# Designing a nanobody against a bacterial PilZ domain-containing protein

The target is a bacterial PilZ domain-containing protein: MHFVKLRLRHNSIRMRLTRPEVEALASGTAVEESVAFGPGAEAVLAYGIECSDEASAADARFAGNRVVVSLPRTAAVHWAAGDEVSIEFTKMVGDGAELRVLIEKDFACLNPRRGEDEADMFPNPNAGTEC

The starting binder is a nanobody, numbered sequentially along its chain: QVQLVESGGGLVQAGGSLRLSCAASGRTFLINYMGWFRQAPGKERDIVAAIQIADGNTYYADSVKGRFTISRDNAKNTVYLQMNSLKPEDTAVYYCNAQRLTFSGGSGRHSWGQGTQVTVSS

Here is the predicted structure of the unmutated complex.
């Protein structure tokens, strides 16, 4: 089972998608996950990514406890078919501040995750795809 | 790649008006926001105004609020800067700017025009 990964840090969003999720996105299927902190809809955080033909630009929105990244379909299809690992953009969020958004492909690791890698706390800069 | 072409600069008396245009071409679906920066002689290039393409939200520097209006024509991929009540301190080269979505962490997230001179005489 594959689930989109989300990282929030210092006014930035990173989402990491598996190959099936990237293919689903490019075909027009939204990819979404949720985290429940308690009962009731107000205690559930949803996050995901979608694309559409109507989107004129990349965007990131938060409303109704949902974090949604949206892409123009052309950008999503290009990315899914190509070799580029990531998509990056920024959004103005007021007072000169920007929200940074990074979308990455989550490749299978050439070096499977082990406690040794986690104990190091830094990725090997010369490794291929890492977990 | 995105190309930006400015027009509409010139010489105007204080209190007058000018309208700048910036037309975007190329892979315009990559553009997330467009805006205007200006650079006076001996000064740094400063933001003047910007418009977010996705939702139309705007930003203005304090020095131009109430005098300048940024707008866009989505069908033509063009943004405009209406500059009213011009002052001598508005004299600068005005640059169109577009911030772009990029792939694989590429550098150069901004595209710039060549600039258009605005001169406000007293």
């Amino acid at each position: 089972m594959h689930f989109v990964k989300l990282r929030l840090r210092h006014n930035s969003i990173r989402m990491r998608l598996t190959r099936p999720e990237v293919e689903a996105l490019a075909s027009g299927t939204a990819v979404e996950e949720s985290v429940a902190f308690g009962p009731g809809a107000e205690a559930v955080l949803a996050y995901g990514i979608e694309c559409s033909d109507e989107a004129s630009a990349a965007d990131a929105r938060f409303a109704g406890n949902r974090v949604v990244v949206s892409l123009p379909r052309t950008a999503a299809v290009h990315w899914a078919a190509g070799d580029e690992v990531s998509i990056e953009f920024t959004k103005m969020v007021g007072d000169g501040a920007e929200l940074r958004v990074l979308i990455e492909k989550d490749f299978a690791c050439l070096n499977p995750r082990r406690g040794e890698d986690e104990a190091d706390m830094f990725p090997n800069p010369n490794a291929g795809t890492e977990c | 790649q995105v190309q930006l072409v400015e027009s509409g600069g010139g010489l105007v008396q204080a209190g007058g008006s000018l309208r700048l245009s910036c037309a975007a071409s190329g892979r315009t679906f990559l553009i997330n926001y467009m805006g205007w920066f200006r650079q006076a002689p001996g000064k740094e290039r400063d933001i003047v105004a910007a418009i977010q393409i996705a939702d139309g939200n705007t930003y203005y520097a304090d020095s131009v609020k109430g005098r300048f209006t940024i707008s866009r024509d989505n069908a033509k991929n063009t943004v405009y800067l209406q500059m009213n009540s011009l002052k001598p301190e508005d004299t600068a080269v005005y640059y169109c700017n577009a911030q772009r979505l990029t792939f694989s962490g590429g550098s150069g997230r901004h595209s710039w025009g060549q600039g258009t001179q605005v001169t406000v005489s007293s």

All structures and changes in binding here are predictions, not measurements.

## 1. A54S, F103V, S104G and R109S

What would you expect if A54S, F103V, S104G and R109S were applied to the starting binder, our first template? Expect weaker binding, with no reliable pose predicted.

In the template, A54 in CDR2 rests against the target's D59. In CDR3, F103 packs against the target's H78, W79, E84 and I87, S104 hydrogen-bonds to its V85 and S86, and R109 forms a salt bridge with its E88. Trimming those CDR3 side chains plausibly removes useful contacts, but no single change can be blamed.

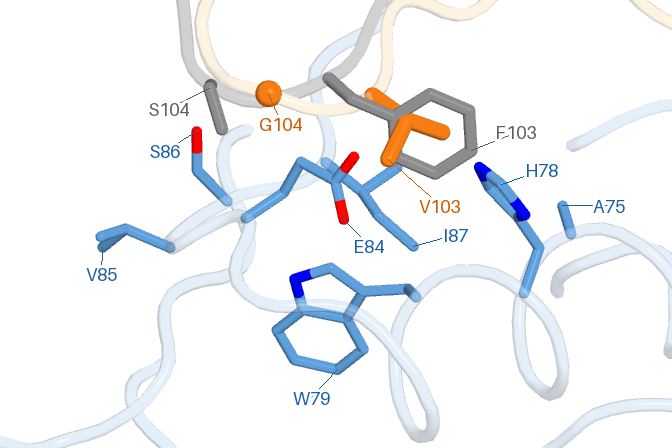
F103V and S104G near the target's H78, W79 and E84 to I87, with old side chains gray, new ones orange and target residues blue. Here and below, any dashes link polar atoms that lie close in one sampled model; a bond that most other predictions lack is treated as absent in the text.

## 2. F29Y

Is the F29Y mutant worth synthesizing for tighter binding? Likely yes, as it is predicted to bind better.

F29 in CDR1 lies against the target's helical T74 and A75. Tyrosine keeps those contacts and also reaches P72, so a slightly longer aromatic side chain seems to suit this surface. Elsewhere, the binder's Y59 gains contact with the target's G96. F29Y joins the template.

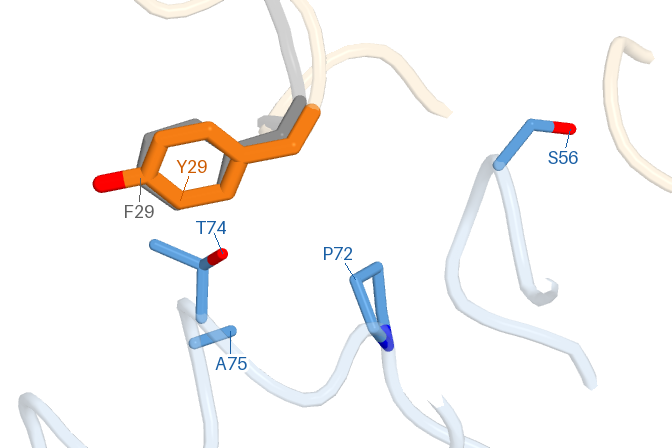
F29Y beside the target's S56, P72, T74 and A75.

## 3. F103I

Suppose F103I were introduced. What would happen to binding? It is predicted to weaken.

Isoleucine still touches the target's H78, W79 and E84 but loses A75 and I87, and the binder's L101 loses the target's F89. Hydrophobicity alone appears insufficient: a broad ring probably spans the space between helix and strand better than a short, branched chain. F103 stays.

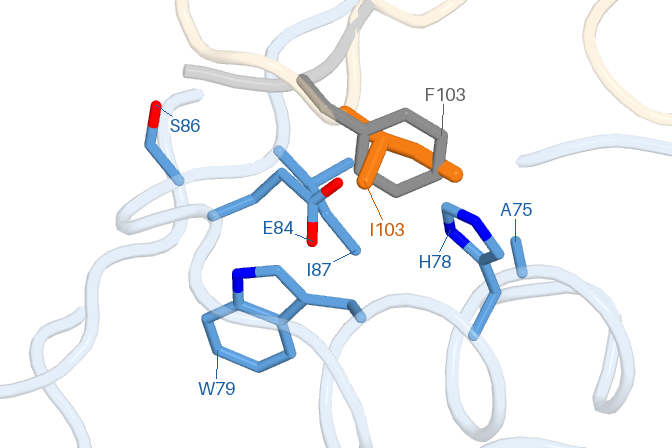
F103I among the target's A75, H78, W79, E84 and I87.

## 4. N32Q

Is binding diminished in the N32Q mutant? No, it is predicted to be enhanced.

N32 in CDR1 hydrogen-bonds to the backbone of the target's A58 and packs against its F89. Glutamine, one methylene longer, does both and also packs against A58, which may explain the gain. Next door, the binder's Y33 trades a hydrogen bond with the target's E98 for bonds to the backbone of T90 and K91. N32Q joins the template.

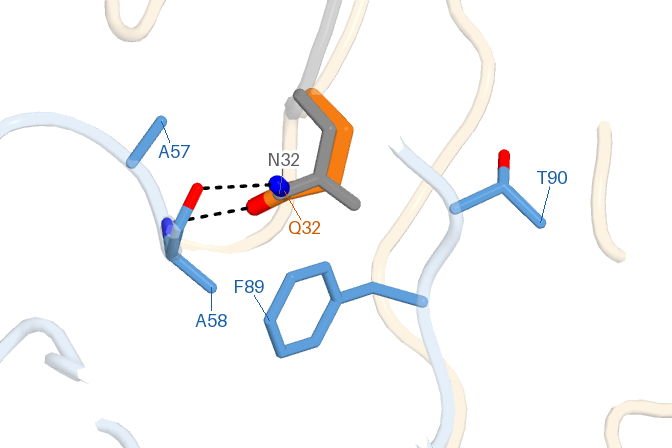
N32Q beside the target's A57, A58, F89 and T90.

## 5. Y29L, D55I, Y59E and F103L

What would you expect from Y29L, D55I, Y59E and F103L together? Expect much weaker binding, and no dependable pose in the prediction.

The binder gives up rings that lay against the target's T74 and A75 (Y29), its M92 (Y59) and its patch around W79 (F103), while D55 only grazed its K91. Losing so much aromatic surface is a plausible cause, though the changes cannot be separated. The template stands.

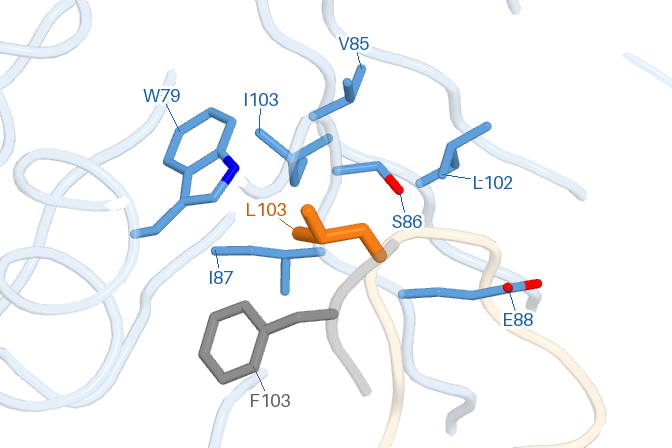
F103L, with the mutant laid onto the template's pose, near the target's W79, V85 to E88, L102 and I103.

## 6. S104V

Is S104V worth making for tighter binding? No, it is predicted to bind worse.

Valine keeps the backbone-to-backbone hydrogen bond with the target's S86 and packs against that residue. It lacks serine's hydroxyl, however, so the side-chain bonds to the backbone of V85 and S86 vanish. Packing apparently does not replace them, and S104 stays.

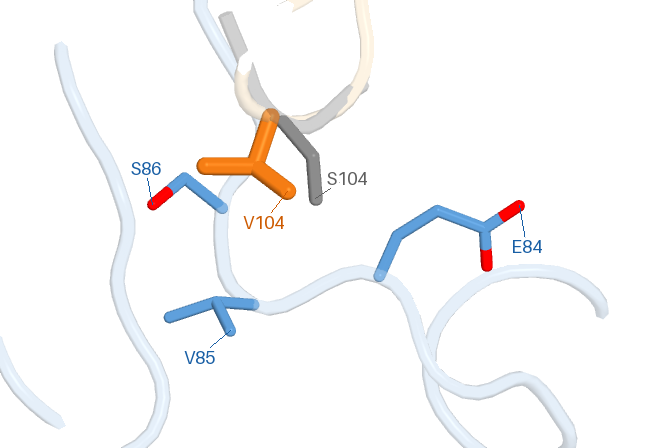
S104V beside the target's E84, V85 and S86.

## 7. Q52N

Suppose Q52N were introduced. How would binding respond? Little change is predicted.

Q52 in CDR2 packs against the target's K91 and M92 and hydrogen-bonds to the M92 backbone. The shorter asparagine only brushes K91. The binder's Y33 also loses its bonds to the target's T90 and K91 backbone, while A54 gains contact with the target's A57. The lost contacts seem dispensable, but the template keeps Q52.

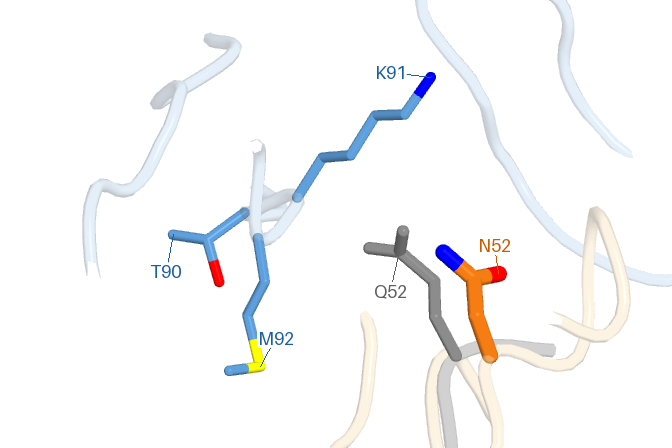
Q52N beside the target's T90, K91 and M92.

## 8. Y29T

Is binding diminished in the Y29T mutant? Yes, the prediction is that it is.

Tyrosine's packing against the target's T74 and A75 gives way to faint contact with S56, P72 and T74. Threonine is probably too small to cover this surface, which agrees with the gain from F29Y. Y29 stays.

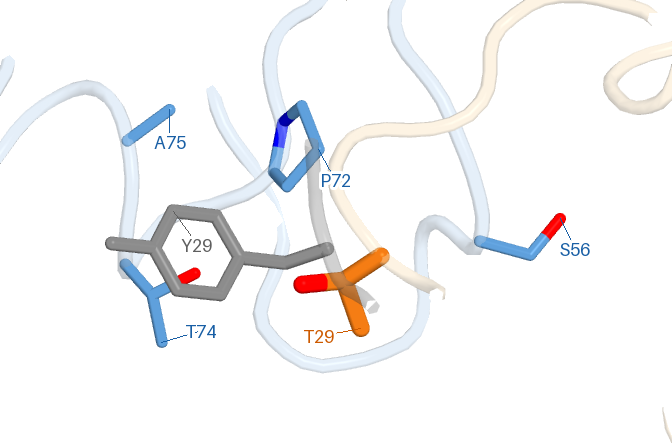
Y29T beside the target's S56, P72, T74 and A75.

## 9. Q32L and S104Q

What would you expect if Q32L and S104Q were combined? Expect weaker binding in the model.

L32 still packs against the target's A58 and F89 but cannot supply the side-chain hydrogen bond to A58. Q104 keeps its backbone pairing with the target's S86 and packs against E84 and V85, but its side chain now bonds to the D83 backbone instead of V85 and S86. Either change could be responsible, and neither is kept.

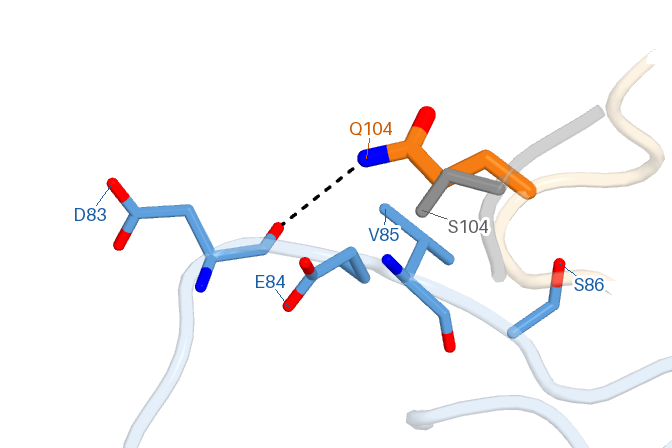
S104Q beside the target's D83, E84, V85 and S86.

## 10. Q52E

Would Q52E be worth synthesizing for tighter binding? No, its predicted binding is worse.

Glutamate loses glutamine's contacts with the target's K91 and M92 and sits near the target's acidic D59. The binder's D55 also approaches D59, although it gains a salt bridge with K91. Since neutral asparagine loses much the same contacts harmlessly, charge repulsion is the likelier cause. The template is unchanged.

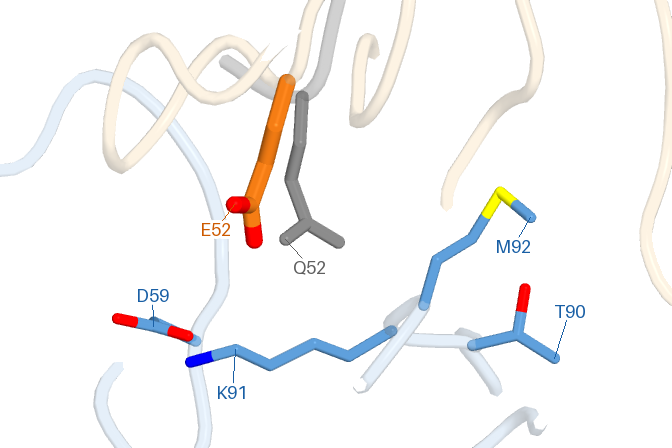
Q52E near the target's D59, T90, K91 and M92.

## 11. F103Y and R109Q

Suppose F103Y and R109Q were introduced together. What would happen? Predicted binding barely moves.

Y103 still packs against the target's H78, W79, E84 and I87, and it hydrogen-bonds to the A75 backbone. R109 only grazes the target's T90 in this template, and Q109 makes no lasting contact. The result fits a preference for a ring at 103, though the two changes could offset each other. Neither is adopted.

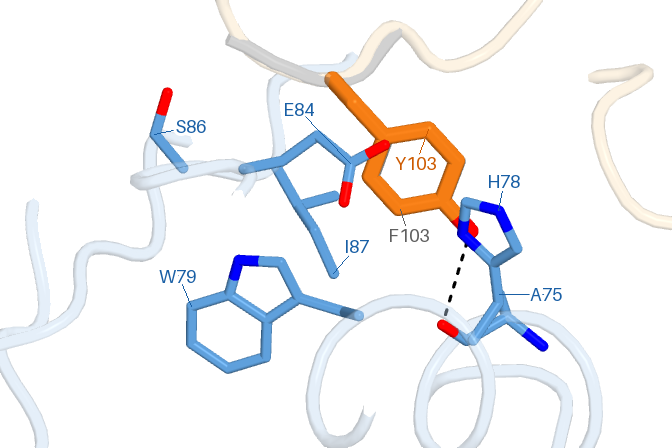
F103Y among the target's A75, H78, W79, E84 and I87.

## 12. Y33D and F103T

Is binding diminished with Y33D and F103T? Yes, and the predicted loss is large.

Y33 in CDR1 packs along the target's T90, K91 and M92 and hydrogen-bonds to their backbone, whereas aspartate hardly reaches them. T103 retains only the target's E84, and the binder's S104 loses its backbone pairing with the target's S86. Both ring losses probably matter, in unknown shares. The template stands.

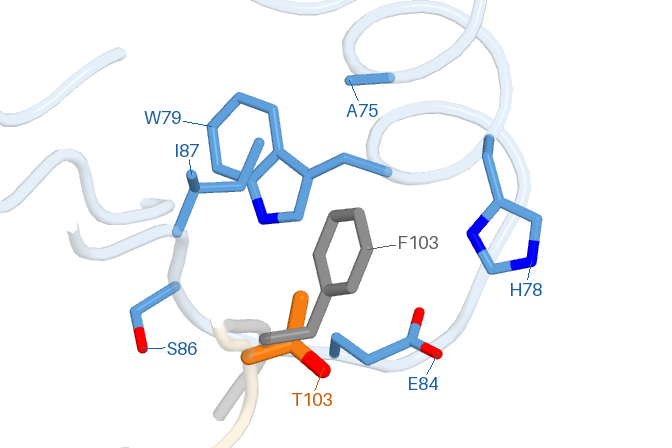
F103T among the target's A75, H78, W79, E84, S86 and I87.

## 13. Q52N, Y59P, Q99R and T102R

What would you expect from Q52N, Y59P, Q99R and T102R together? Expect stronger binding, according to the prediction.

In CDR3, R99 keeps glutamine's hydrogen bond to the target's T90, packs against M92 and forms a salt bridge with E98. R102 keeps the backbone pairing with the target's E88 and adds a salt bridge to it. In CDR2, N52 and P59 retain only light contact with the target's K91 and M92, respectively.

Matching arginines to glutamates is a plausible source of the gain, especially as Q52N alone made little difference, but neither arginine is tested separately. All four changes join the template.

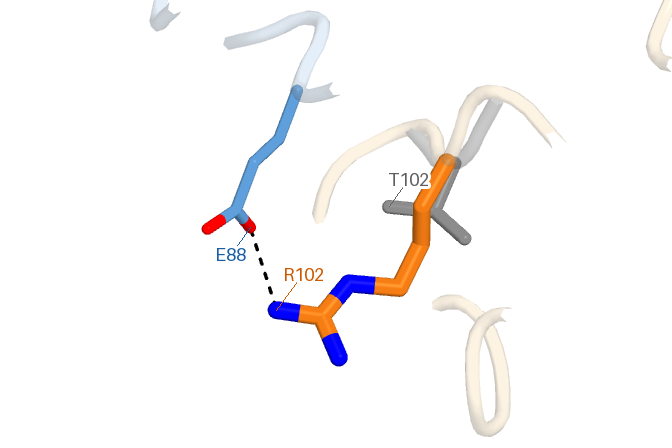
T102R beside the target's E88.

## 14. R102Y and G106D

Is a mutant with R102Y and G106D worth making for tighter binding? Likely yes, since predicted binding improves.

Y102 keeps the backbone bond to the target's E88 and replaces the salt bridge with packing, while the binder's L101 regains the target's F89. Position 106 in CDR3 makes no persistent target contact as glycine or aspartate, so any effect there is probably indirect. Credit cannot be divided, but the salt bridge at 102 appears unnecessary. Both changes join the template.

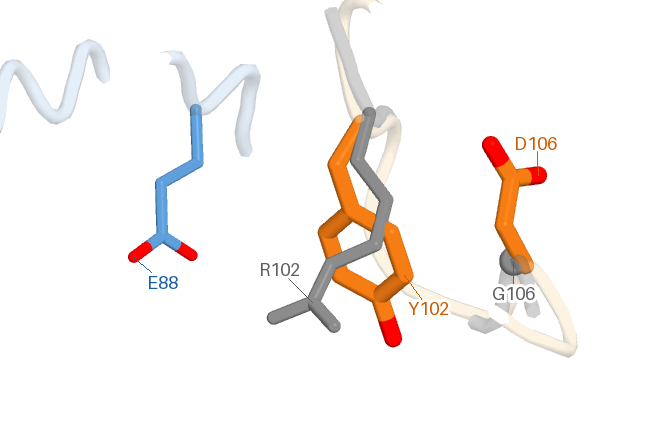
R102Y and G106D, with the target's E88.

## 15. A54P and D55Y

Suppose A54P and D55Y were introduced. What would happen to binding? It is predicted to weaken greatly.

P54 keeps contact with the target's A57 but loses D59. Y55 gives up aspartate's salt bridge with the target's K91, yet escapes the like charge of D59 and both hydrogen-bonds to and packs against these two residues. The binder's Y33 and P59 lose packing against the target's K91 and M92, respectively. The contacts do not readily explain so large a drop, though proline may strain CDR2. Neither change is kept.

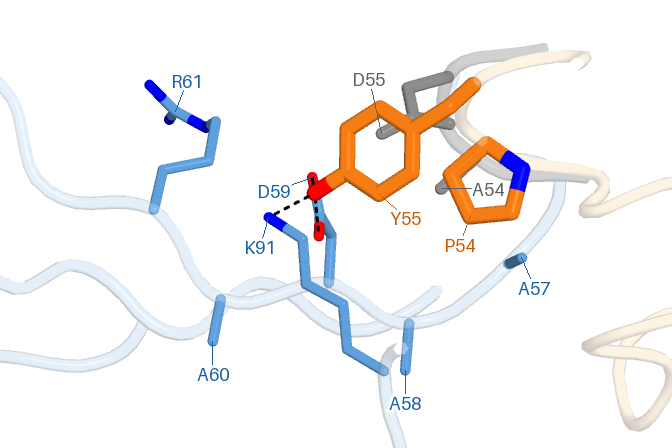
A54P and D55Y near the target's A57 to R61 and K91.

## What the target wants

The best design is mutant 14, which carries F29Y, N32Q, Q52N, Y59P, Q99R, T102Y and G106D. It has a confidently modelled interface and is predicted to bind far better than the starting nanobody.

Its sequence is: QVQLVESGGGLVQAGGSLRLSCAASGRTYLIQYMGWFRQAPGKERDIVAAINIADGNTPYADSVKGRFTISRDNAKNTVYLQMNSLKPEDTAVYYCNARRLYFSGDSGRHSWGQGTQVTVSS

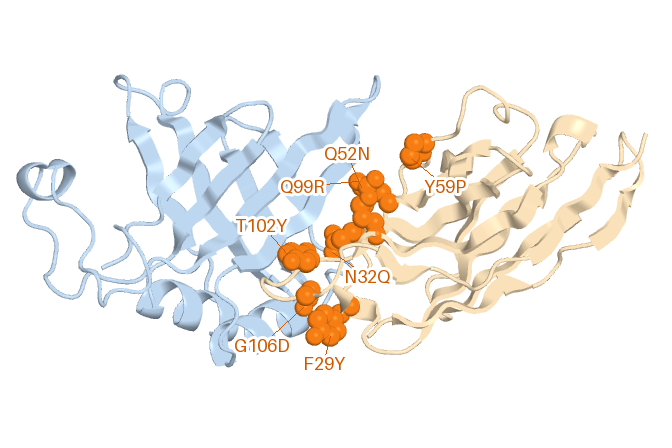
The final complex, with the target pale blue, the binder pale orange and side chains that differ from the start as orange spheres.

The predictions favor a CDR3 whose backbone pairs with the target's strand at S86 and E88, through binder positions 104 and 102. Serine suits 104, where its hydroxyl reaches the target's backbone. An aromatic ring suits 103, against the target's H78, W79 and I87, with L101 alongside on I87 and F89. Arginine at 99, facing the target's E98, and tyrosine at 102 belong to improved designs, though neither is isolated.

In CDR1, they favor tyrosine at 29 against the target's T74 and A75, and glutamine at 32 against its A58 and F89. Y33, on the target's K91 and M92, also looks worth keeping. In CDR2, either neutral amide serves at 52.

They disfavor small or branched replacements for the rings at 29 and 103, valine at 104, glutamate at 52 near the target's D59, and the combination of P54 and Y55.